Engineer: The target is subunit III of the cbb3-type cytochrome c oxidase from Flavobacterium fontis, possibly just one domain: MKTTQVDGKYNLGKRIYEKDCASCHDKKMIEYATAPPLGGITKRREKNWLYNYTRNSSKMYSDGDTIALKLRSGNFGLMPSFPNLNDTKLDAVYYYIEKEYQKNKSQKTD

The starting minibinder is: NLSDEEKARRIARILRRILKRALEKKGIKYDPDFYNVALSKRPKPGEFKFVINTDPKGYTPKIAKNLEEALKILEEVKKKLQ

A model of the two together, with the target as the first chain:
């Protein structure tokens, strides 16, 4: 039986991820696609930065945000902005990302 | 009849072991939250590239188009771990 104690948050995050994120980011959070995998991202980035970047990546890049500039200089394009994702929705999507990453994390250690 | 994807995954696994060993020689535990050797399925369908990330912040992953390039990247990583 699957645990359902956070079903609403997980399911909201999944729906948003599949709609807005999965076209560019790996569904298992492990591999590189159009964009880098999001597994571990919540440990690599400060929460407020992540939420601002998700909503306003273009502005942060144009304003010279150091992290945004470094990410843009890599081998991947600029992430589009999602200004309609409020904090509740972003909480859900990053919760979903972490849960899926934990399911698949062993593939990075094989 | 090993598919190209399956061959690429086997190569990625070998490369990952090489990275793990290099990190261990320097006393660094391989932490998958910060290190990665993975396939890239882009920019073209059916093409697989190897991505090697040893930057804990994830800013500068290195992409190799084949095994030879991947091994060169790993040698550079070993030198930086001195």
């Amino acid at each position: 039986m699957k645990t359902t104690q956070v079903d609403g948050k997980y399911n909201l995050g999944k729906r948003i991820y599949e709609k807005d994120c999965a076209s560019c980011h790996d569904k298992k959070m492990i591999e590189y696609a159009t964009a880098p995998p999001l597994g571990g991202i919540t440990k690599r980035r400060e929460k407020n930065w992540l939420y601002n970047y998700t909503r306003n990546s273009s502005k942060m890049y144009s304003d010279g945000d150091t992290i945004a500039l470094k990410l843009r200089s890599g081998n991947f394009g600029l992430m589009p902005s999602f200004p309609n994702l409020n904090d509740t929705k972003l909480d859900a999507v990053y919760y979903y990302i972490e849960k899926e990453y934990q399911k698949n994390k062993s593939q990075k250690t094989d | 009849n090993l598919s190209d994807e399956e061959k690429a995954r086997r190569i990625a696994r070998i490369l990952r072991r090489i990275l793990k060993r290099a990190l261990e020689k320097k006393g660094i535990k391989y932490d998958p939250d910060f290190y990665n050797v993975a396939l890239s399925k882009r920019p073209k369908p059916g093409e697989f590239k190897f991505v090697i990330n040893t930057d804990p912040k994830g800013y500068t992953p290195k992409i190799a188009k084949n095994l030879e390039e991947a091994l060169k990247i790993l040698e550079e990583v070993k030198k930086k771990l001195q």

Where does it sit?

Analyst: Its first strand and the following loop lie along target Ile30 to Ala33. Binder Pro32, Asp33 and Phe34 meet a basic patch including target Lys43, Arg44 and Lys105. The first helix reaches the target's tail, and another loop meets target Ile67 and Lys70. All structures and binding outcomes here are computed, not measured. Each trial changes the binder and is compared with the best design so far, the reference.

Engineer: In which direction does p.Arg13Ser shift affinity?

Analyst: Neither; predicted affinity is about unchanged. Arg13, in the first helix, rests against target Asp110, which serine hardly reaches. That contact seems dispensable, and the reference stays.

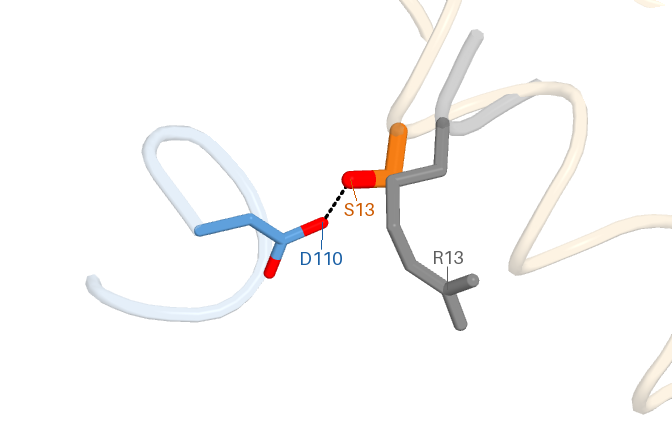
The p.Arg13Ser swap near target Asp110, with the old side chain gray, the new one orange and target residues blue. Here and below, any dashes link polar atoms that lie close in one sampled model; the text follows the consensus of the predictions, so the two can differ.

Engineer: What does p.Leu39Ile do to the strength of the complex?

Analyst: It strengthens it greatly in the prediction, giving a new reference. Both residues make a backbone hydrogen bond from the first strand to target Tyr32, but isoleucine also packs against target Glu31, as binder Ala38 now does. Its beta-branched side chain suits strands and may steady this pairing.

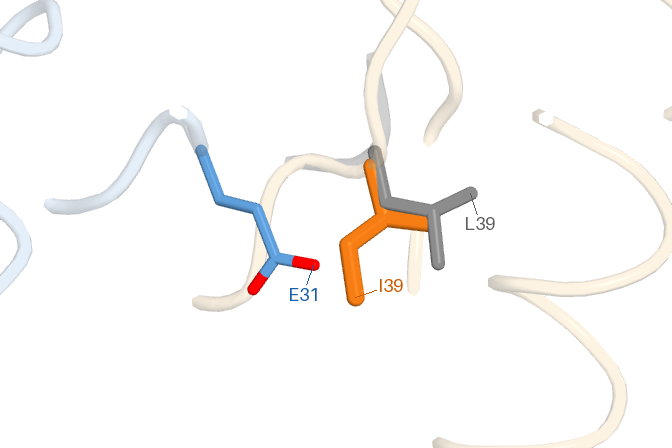
The p.Leu39Ile swap beside target Glu31.

Engineer: Could p.Ile39Leu/p.Pro61Leu give a tighter hold?

Analyst: No, a far looser one is predicted, with no reliable binding pose. This undoes the previous gain and replaces a loop proline that only grazes the target. The proline's share of the loss can't be separated out.

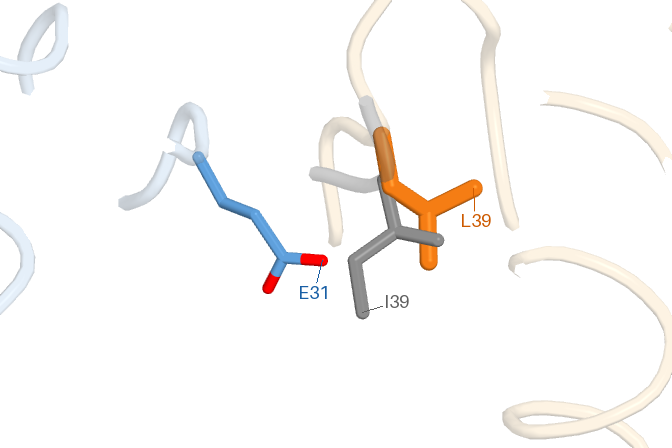
The p.Ile39Leu swap beside target Glu31.

Engineer: Which way does p.Lys57Trp move affinity?

Analyst: Downward; the model expects a drop. This loop position keeps its backbone hydrogen bond to target Arg45, and tryptophan adds packing on target Arg44. However, binder Asp33 and Asn36 lose hydrogen bonds to target Tyr101 and Ile30 respectively, so the bulky ring may unsettle the wider interface.

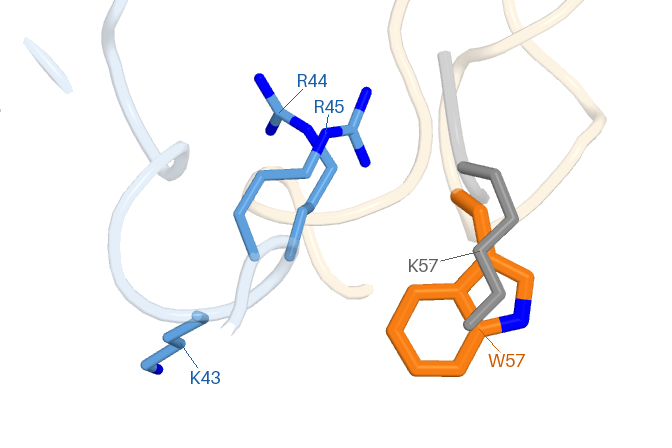
The p.Lys57Trp swap with target Lys43, Arg44 and Arg45.

Engineer: How does p.Tyr59Ile affect the complex?

Analyst: It is predicted to strengthen it, and becomes the reference. Either loop residue lies against target Ile67, Lys70 and Leu71, so the contacts alone don't explain the gain. A compact aliphatic group may fit this largely nonpolar helix surface better than a ring.

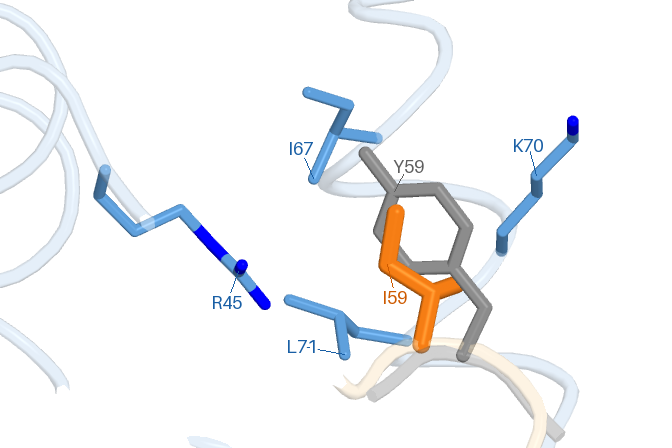
The p.Tyr59Ile swap with target Arg45, Ile67, Lys70 and Leu71.

Engineer: Does p.Ser40Leu/p.Lys80Glu tighten the hold?

Analyst: No, the computed hold stays similar, and neither swap is kept. Just past the first strand, leucine packs on target Tyr32 and Ala33, which serine only brushes, but binder Arg42 loses a hydrogen bond to target Asn75. Position 80, in the second helix, has no lasting target contact.

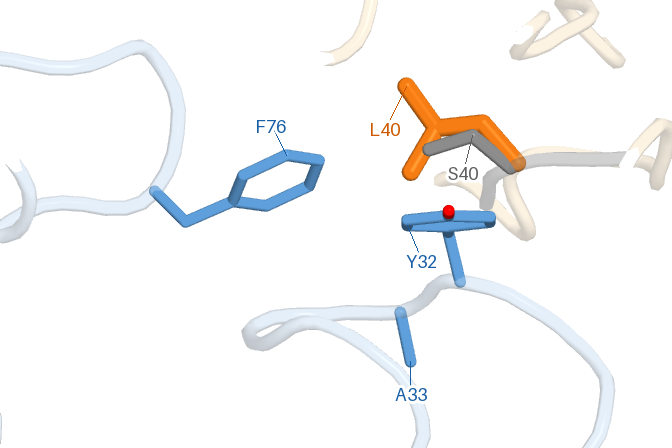
The p.Ser40Leu swap with target Tyr32, Ala33 and Phe76.

Engineer: Where does p.Ile11Val take affinity?

Analyst: Predicted affinity barely moves. Neither residue at this first-helix position engages the target steadily, and the fold presumably tolerates the smaller one. Ile11 stays.

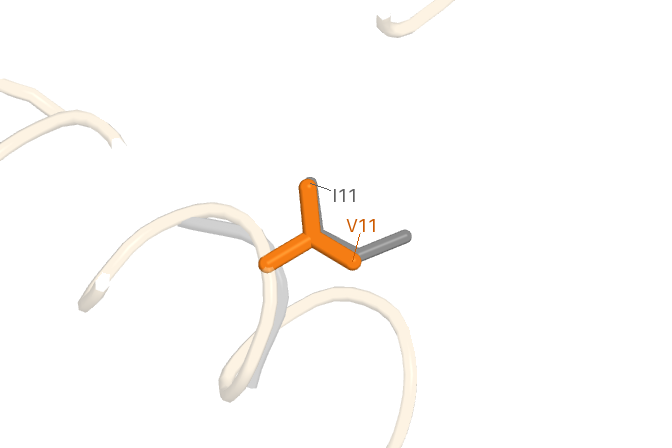
The p.Ile11Val swap, with no target residue close enough to draw.

Engineer: What does p.Asn53Gly do to the complex?

Analyst: It weakens it sharply in the model, leaving no dependable pose. Asn53, in the second strand, scarcely touches target Tyr32, so direct contact explains little. Glycine is flexible and a poor strand former, so it may loosen the sheet supporting the interface.

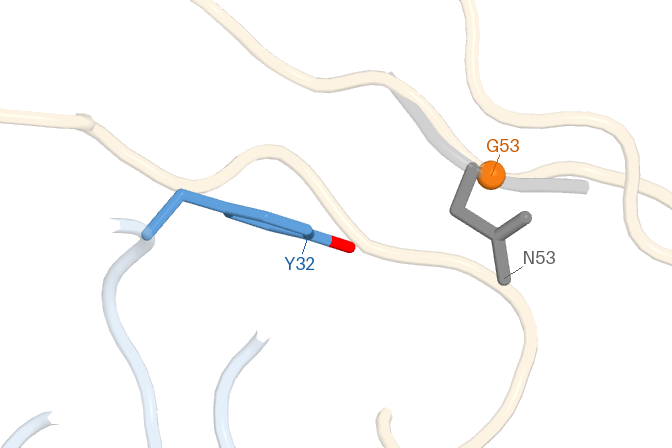
The p.Asn53Gly swap, laid onto the reference's pose near target Tyr32.

Engineer: Could p.Ser40Leu/p.Phe50Tyr tighten the hold?

Analyst: Yes, a tighter hold is predicted, and both swaps enter the reference. Leu40 again covers target Tyr32 and Ala33, while position 50, in the second strand, makes no steady target contact either way. The added nonpolar packing is attractive as an explanation, but it brought no net gain alongside Glu80, so neither swap earns sole credit.

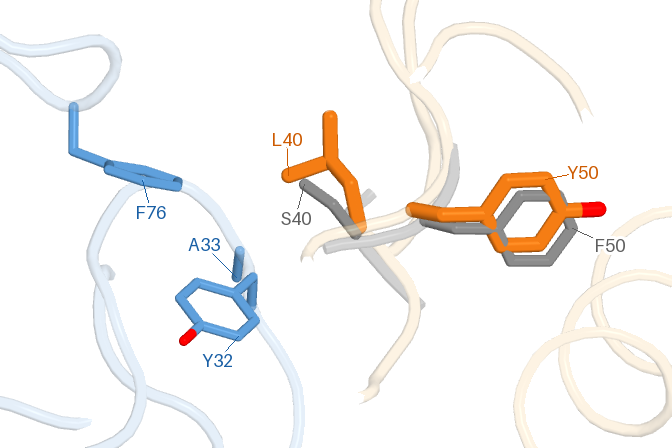
The p.Ser40Leu/p.Phe50Tyr swaps with target Tyr32, Ala33 and Phe76.

Engineer: In which direction does p.Ala38Ser shift affinity?

Analyst: Downward, by prediction. Alanine in the first strand nestles against target Glu31 and Tyr32. Serine gives up the Glu31 packing and hydrogen-bonds to the backbone of target Ile30, while binder Asn36 loses its bond there. The hydroxyl seems to displace an existing partner at the cost of nonpolar contact.

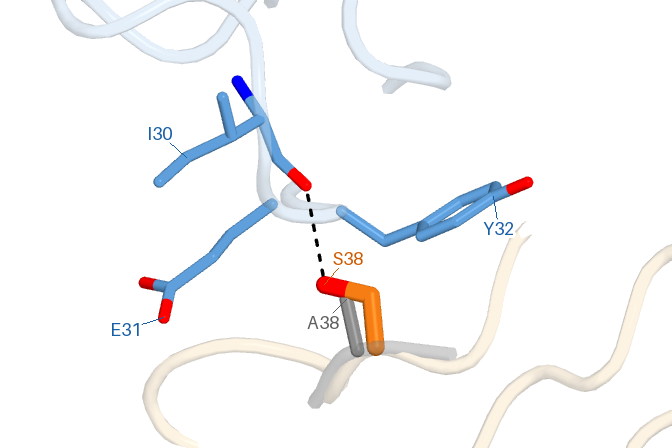
The p.Ala38Ser swap with target Ile30, Glu31 and Tyr32.

Engineer: How does p.Ile39Phe change the strength of the complex?

Analyst: The modelled complex is much weaker. Phenylalanine still packs on target Glu31, but the backbone hydrogen bond to target Tyr32 disappears. The large ring may push the two backbones apart.

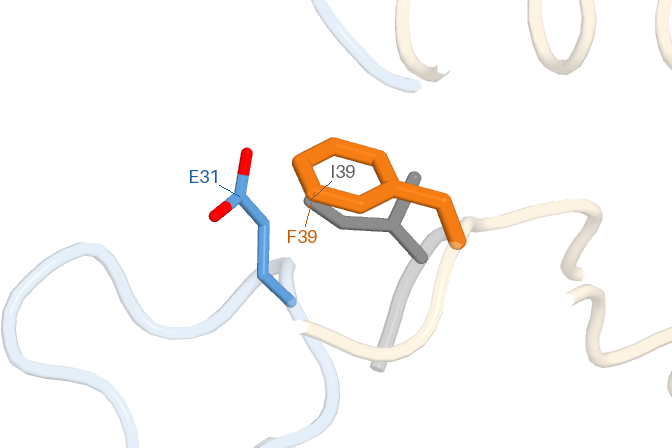
The p.Ile39Phe swap beside target Glu31.

Engineer: Would p.Ile59Tyr give a tighter hold?

Analyst: No, a looser one is expected. Tyrosine meets the same target residues, Ile67, Lys70 and Leu71. The preference for isoleucine thus holds in both directions, perhaps because of shape.

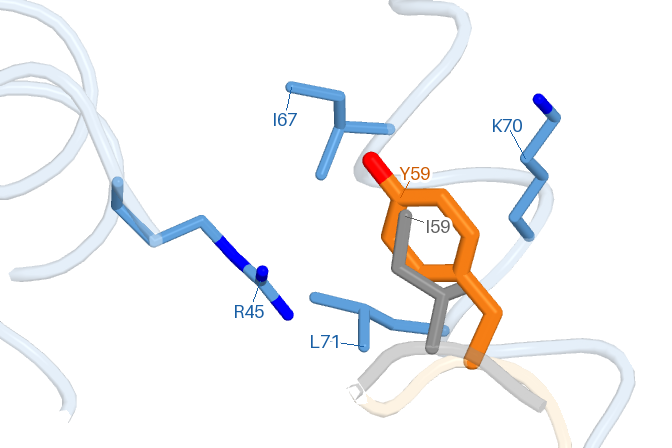
The p.Ile59Tyr swap with target Arg45, Ile67, Lys70 and Leu71.

Engineer: Which way does p.Ile39Met move affinity?

Analyst: Predicted affinity drops. Methionine keeps the backbone bond to target Tyr32 but loses the packing on target Glu31, much like the starting leucine. Being hydrophobic is apparently not enough here; isoleucine's shape lets it do both jobs.

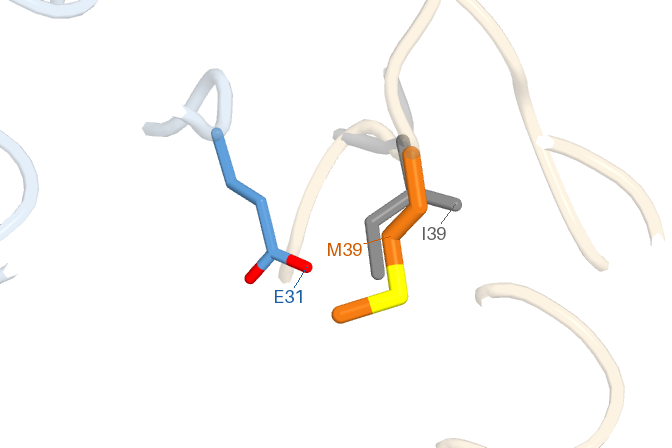
The p.Ile39Met swap beside target Glu31.

Engineer: What does p.Phe34Tyr do to the complex?

Analyst: Nothing notable in the prediction, so Phe34 stays. Both rings lie against target Lys43 and Arg44, whose long cationic side chains suit aromatic partners. The extra hydroxyl finds no hydrogen bond on the target.

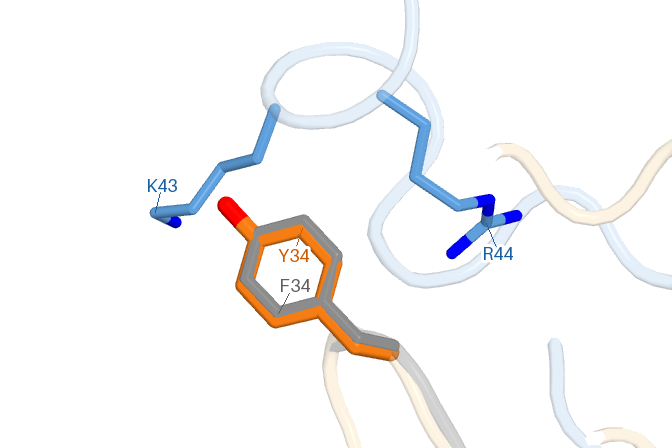
The p.Phe34Tyr swap with target Lys43 and Arg44.

Engineer: Could p.Asn36Thr/p.Val51Leu tighten the hold?

Analyst: No, the computed hold is far looser. In the first strand, threonine loses asparagine's hydrogen bond to target Ile30 and its packing on target Lys108. In the second, leucine keeps valine's contact with target Tyr32 and adds target Phe76. Binder Arg9, Ala38 and Ile39 all stop packing on target Glu31, suggesting a shifted fit that either swap could cause.

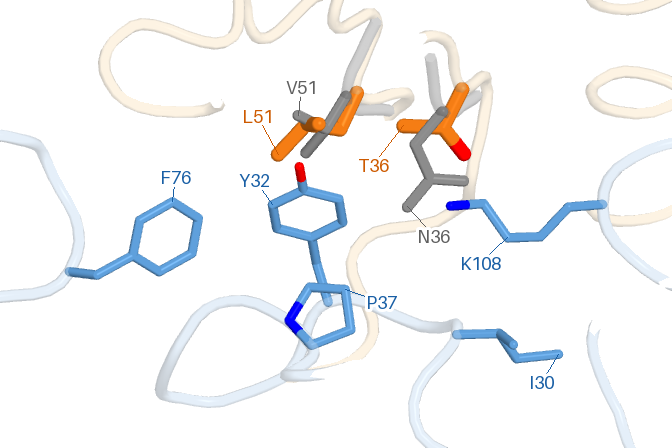
The p.Asn36Thr/p.Val51Leu swaps with target Ile30, Tyr32, Phe76 and Lys108.

Engineer: Where does p.Asp33Glu take affinity?

Analyst: Steeply downward, according to the model. From its loop, Asp33 forms salt bridges with target Lys43 and Lys105 and hydrogen bonds with target Arg44 and Tyr101. Glutamate merely packs on Lys43 and Tyr101, and binder Pro32 loses its bond to Tyr101 too. The charge is unchanged, so the extra methylene probably puts the carboxylate out of position.

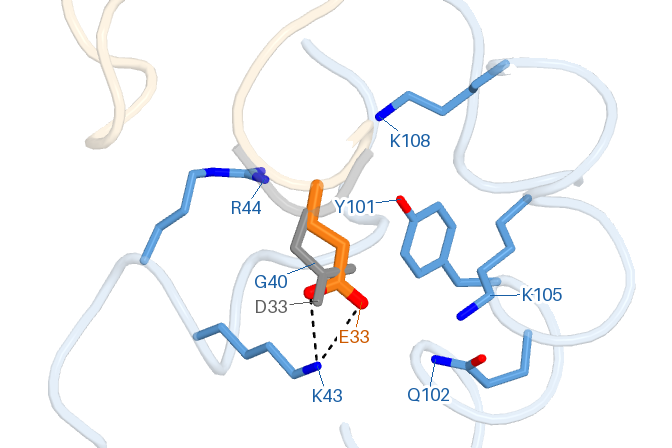
The p.Asp33Glu swap among target Lys43, Arg44, Tyr101 and Lys105.

Engineer: How does p.Arg16Val/p.Asp33Asn affect the complex?

Analyst: It is predicted to be far weaker, with no trustworthy pose. Arg16, in the first helix, hydrogen-bonds to the backbone of target Gln107 and Lys108, which valine's side chain cannot do. Asparagine keeps aspartate's size but lacks the charge for salt bridges. Either loss, or both, could be responsible.

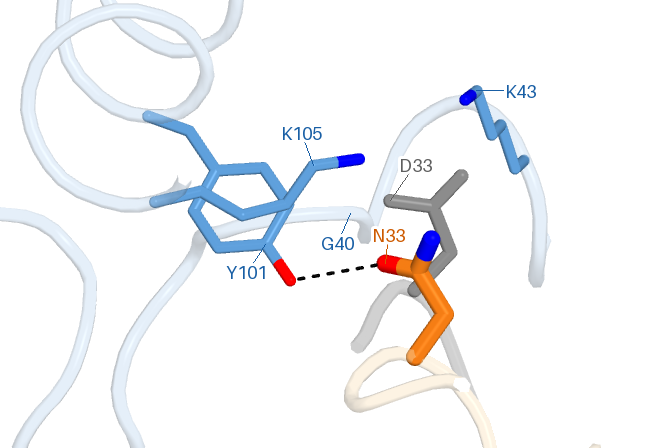
The p.Asp33Asn swap among target Lys43, Tyr101 and Lys105.

Engineer: Does p.Leu40Ile give a tighter hold?

Analyst: No, a much looser one is predicted. Isoleucine stays on target Tyr32 but loses target Ala33. Branching close to the backbone, favorable at position 39, may keep this loop residue from spanning both.

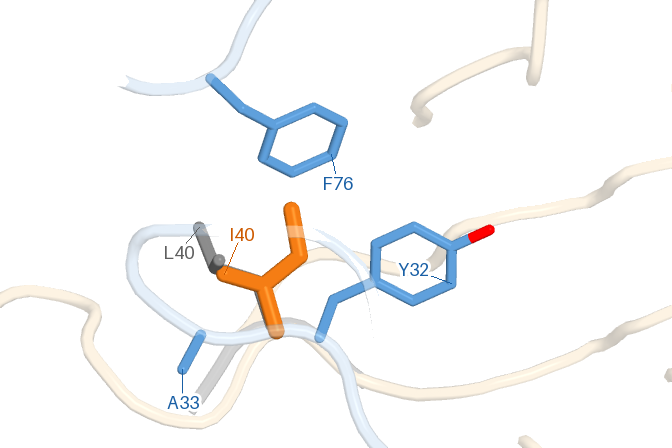
The p.Leu40Ile swap with target Tyr32, Ala33 and Phe76.

Engineer: In which direction does p.Ile39Val/p.Leu40Ile shift affinity?

Analyst: Far downward in the prediction. Val39 lacks both the packing on target Glu31 and the bond to target Tyr32, and Ile40 only skims the target. Since p.Leu40Ile is costly alone, valine's own effect is uncertain.

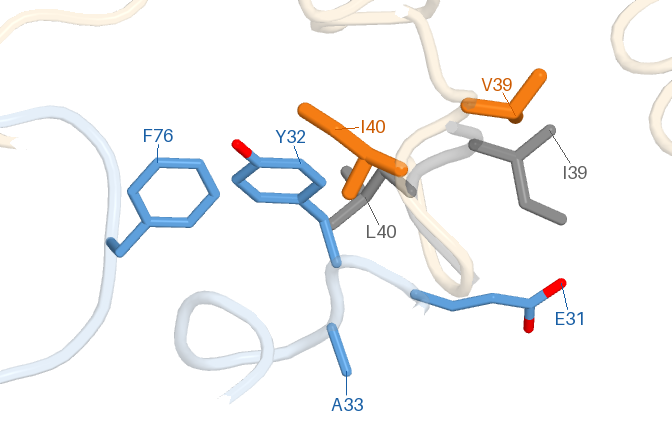
The p.Ile39Val/p.Leu40Ile swaps with target Glu31, Tyr32, Ala33 and Phe76.

Engineer: Which design comes out best overall?

Analyst: The one carrying p.Leu39Ile/p.Ser40Leu/p.Phe50Tyr/p.Tyr59Ile, which has a confidently modelled interface and is predicted to bind far better than the start: NLSDEEKARRIARILRRILKRALEKKGIKYDPDFYNVAILKRPKPGEFKYVINTDPKGITPKIAKNLEEALKILEEVKKKLQ

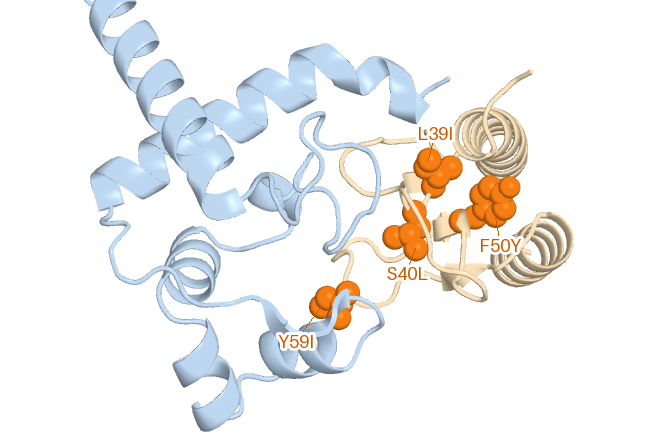
The whole final complex, with the target pale blue, the binder pale orange and side chains that differ from the start as orange spheres.

Engineer: What does this target want from a binder?

Analyst: The predictions favor a close fit along target Glu31 to Ala33, with a small nonpolar Ala38, Ile39 for packing and backbone pairing, and Leu40 across target Tyr32 and Ala33. At the basic patch they favor the short acidic Asp33, with either aromatic ring tried at binder position 34. Against target Ile67 and Leu71 they prefer aliphatic Ile59 to tyrosine. Binder Arg16 and Asn36 supply hydrogen bonds to the target's backbone and look worth keeping, though neither is changed alone.

They disfavor leucine, methionine or phenylalanine at binder position 39, isoleucine at 40, serine at 38, tryptophan at 57, glycine at 53 and a longer acid at 33. At positions 33, 39 and 40, even closely related side chains are predicted to be poor substitutes.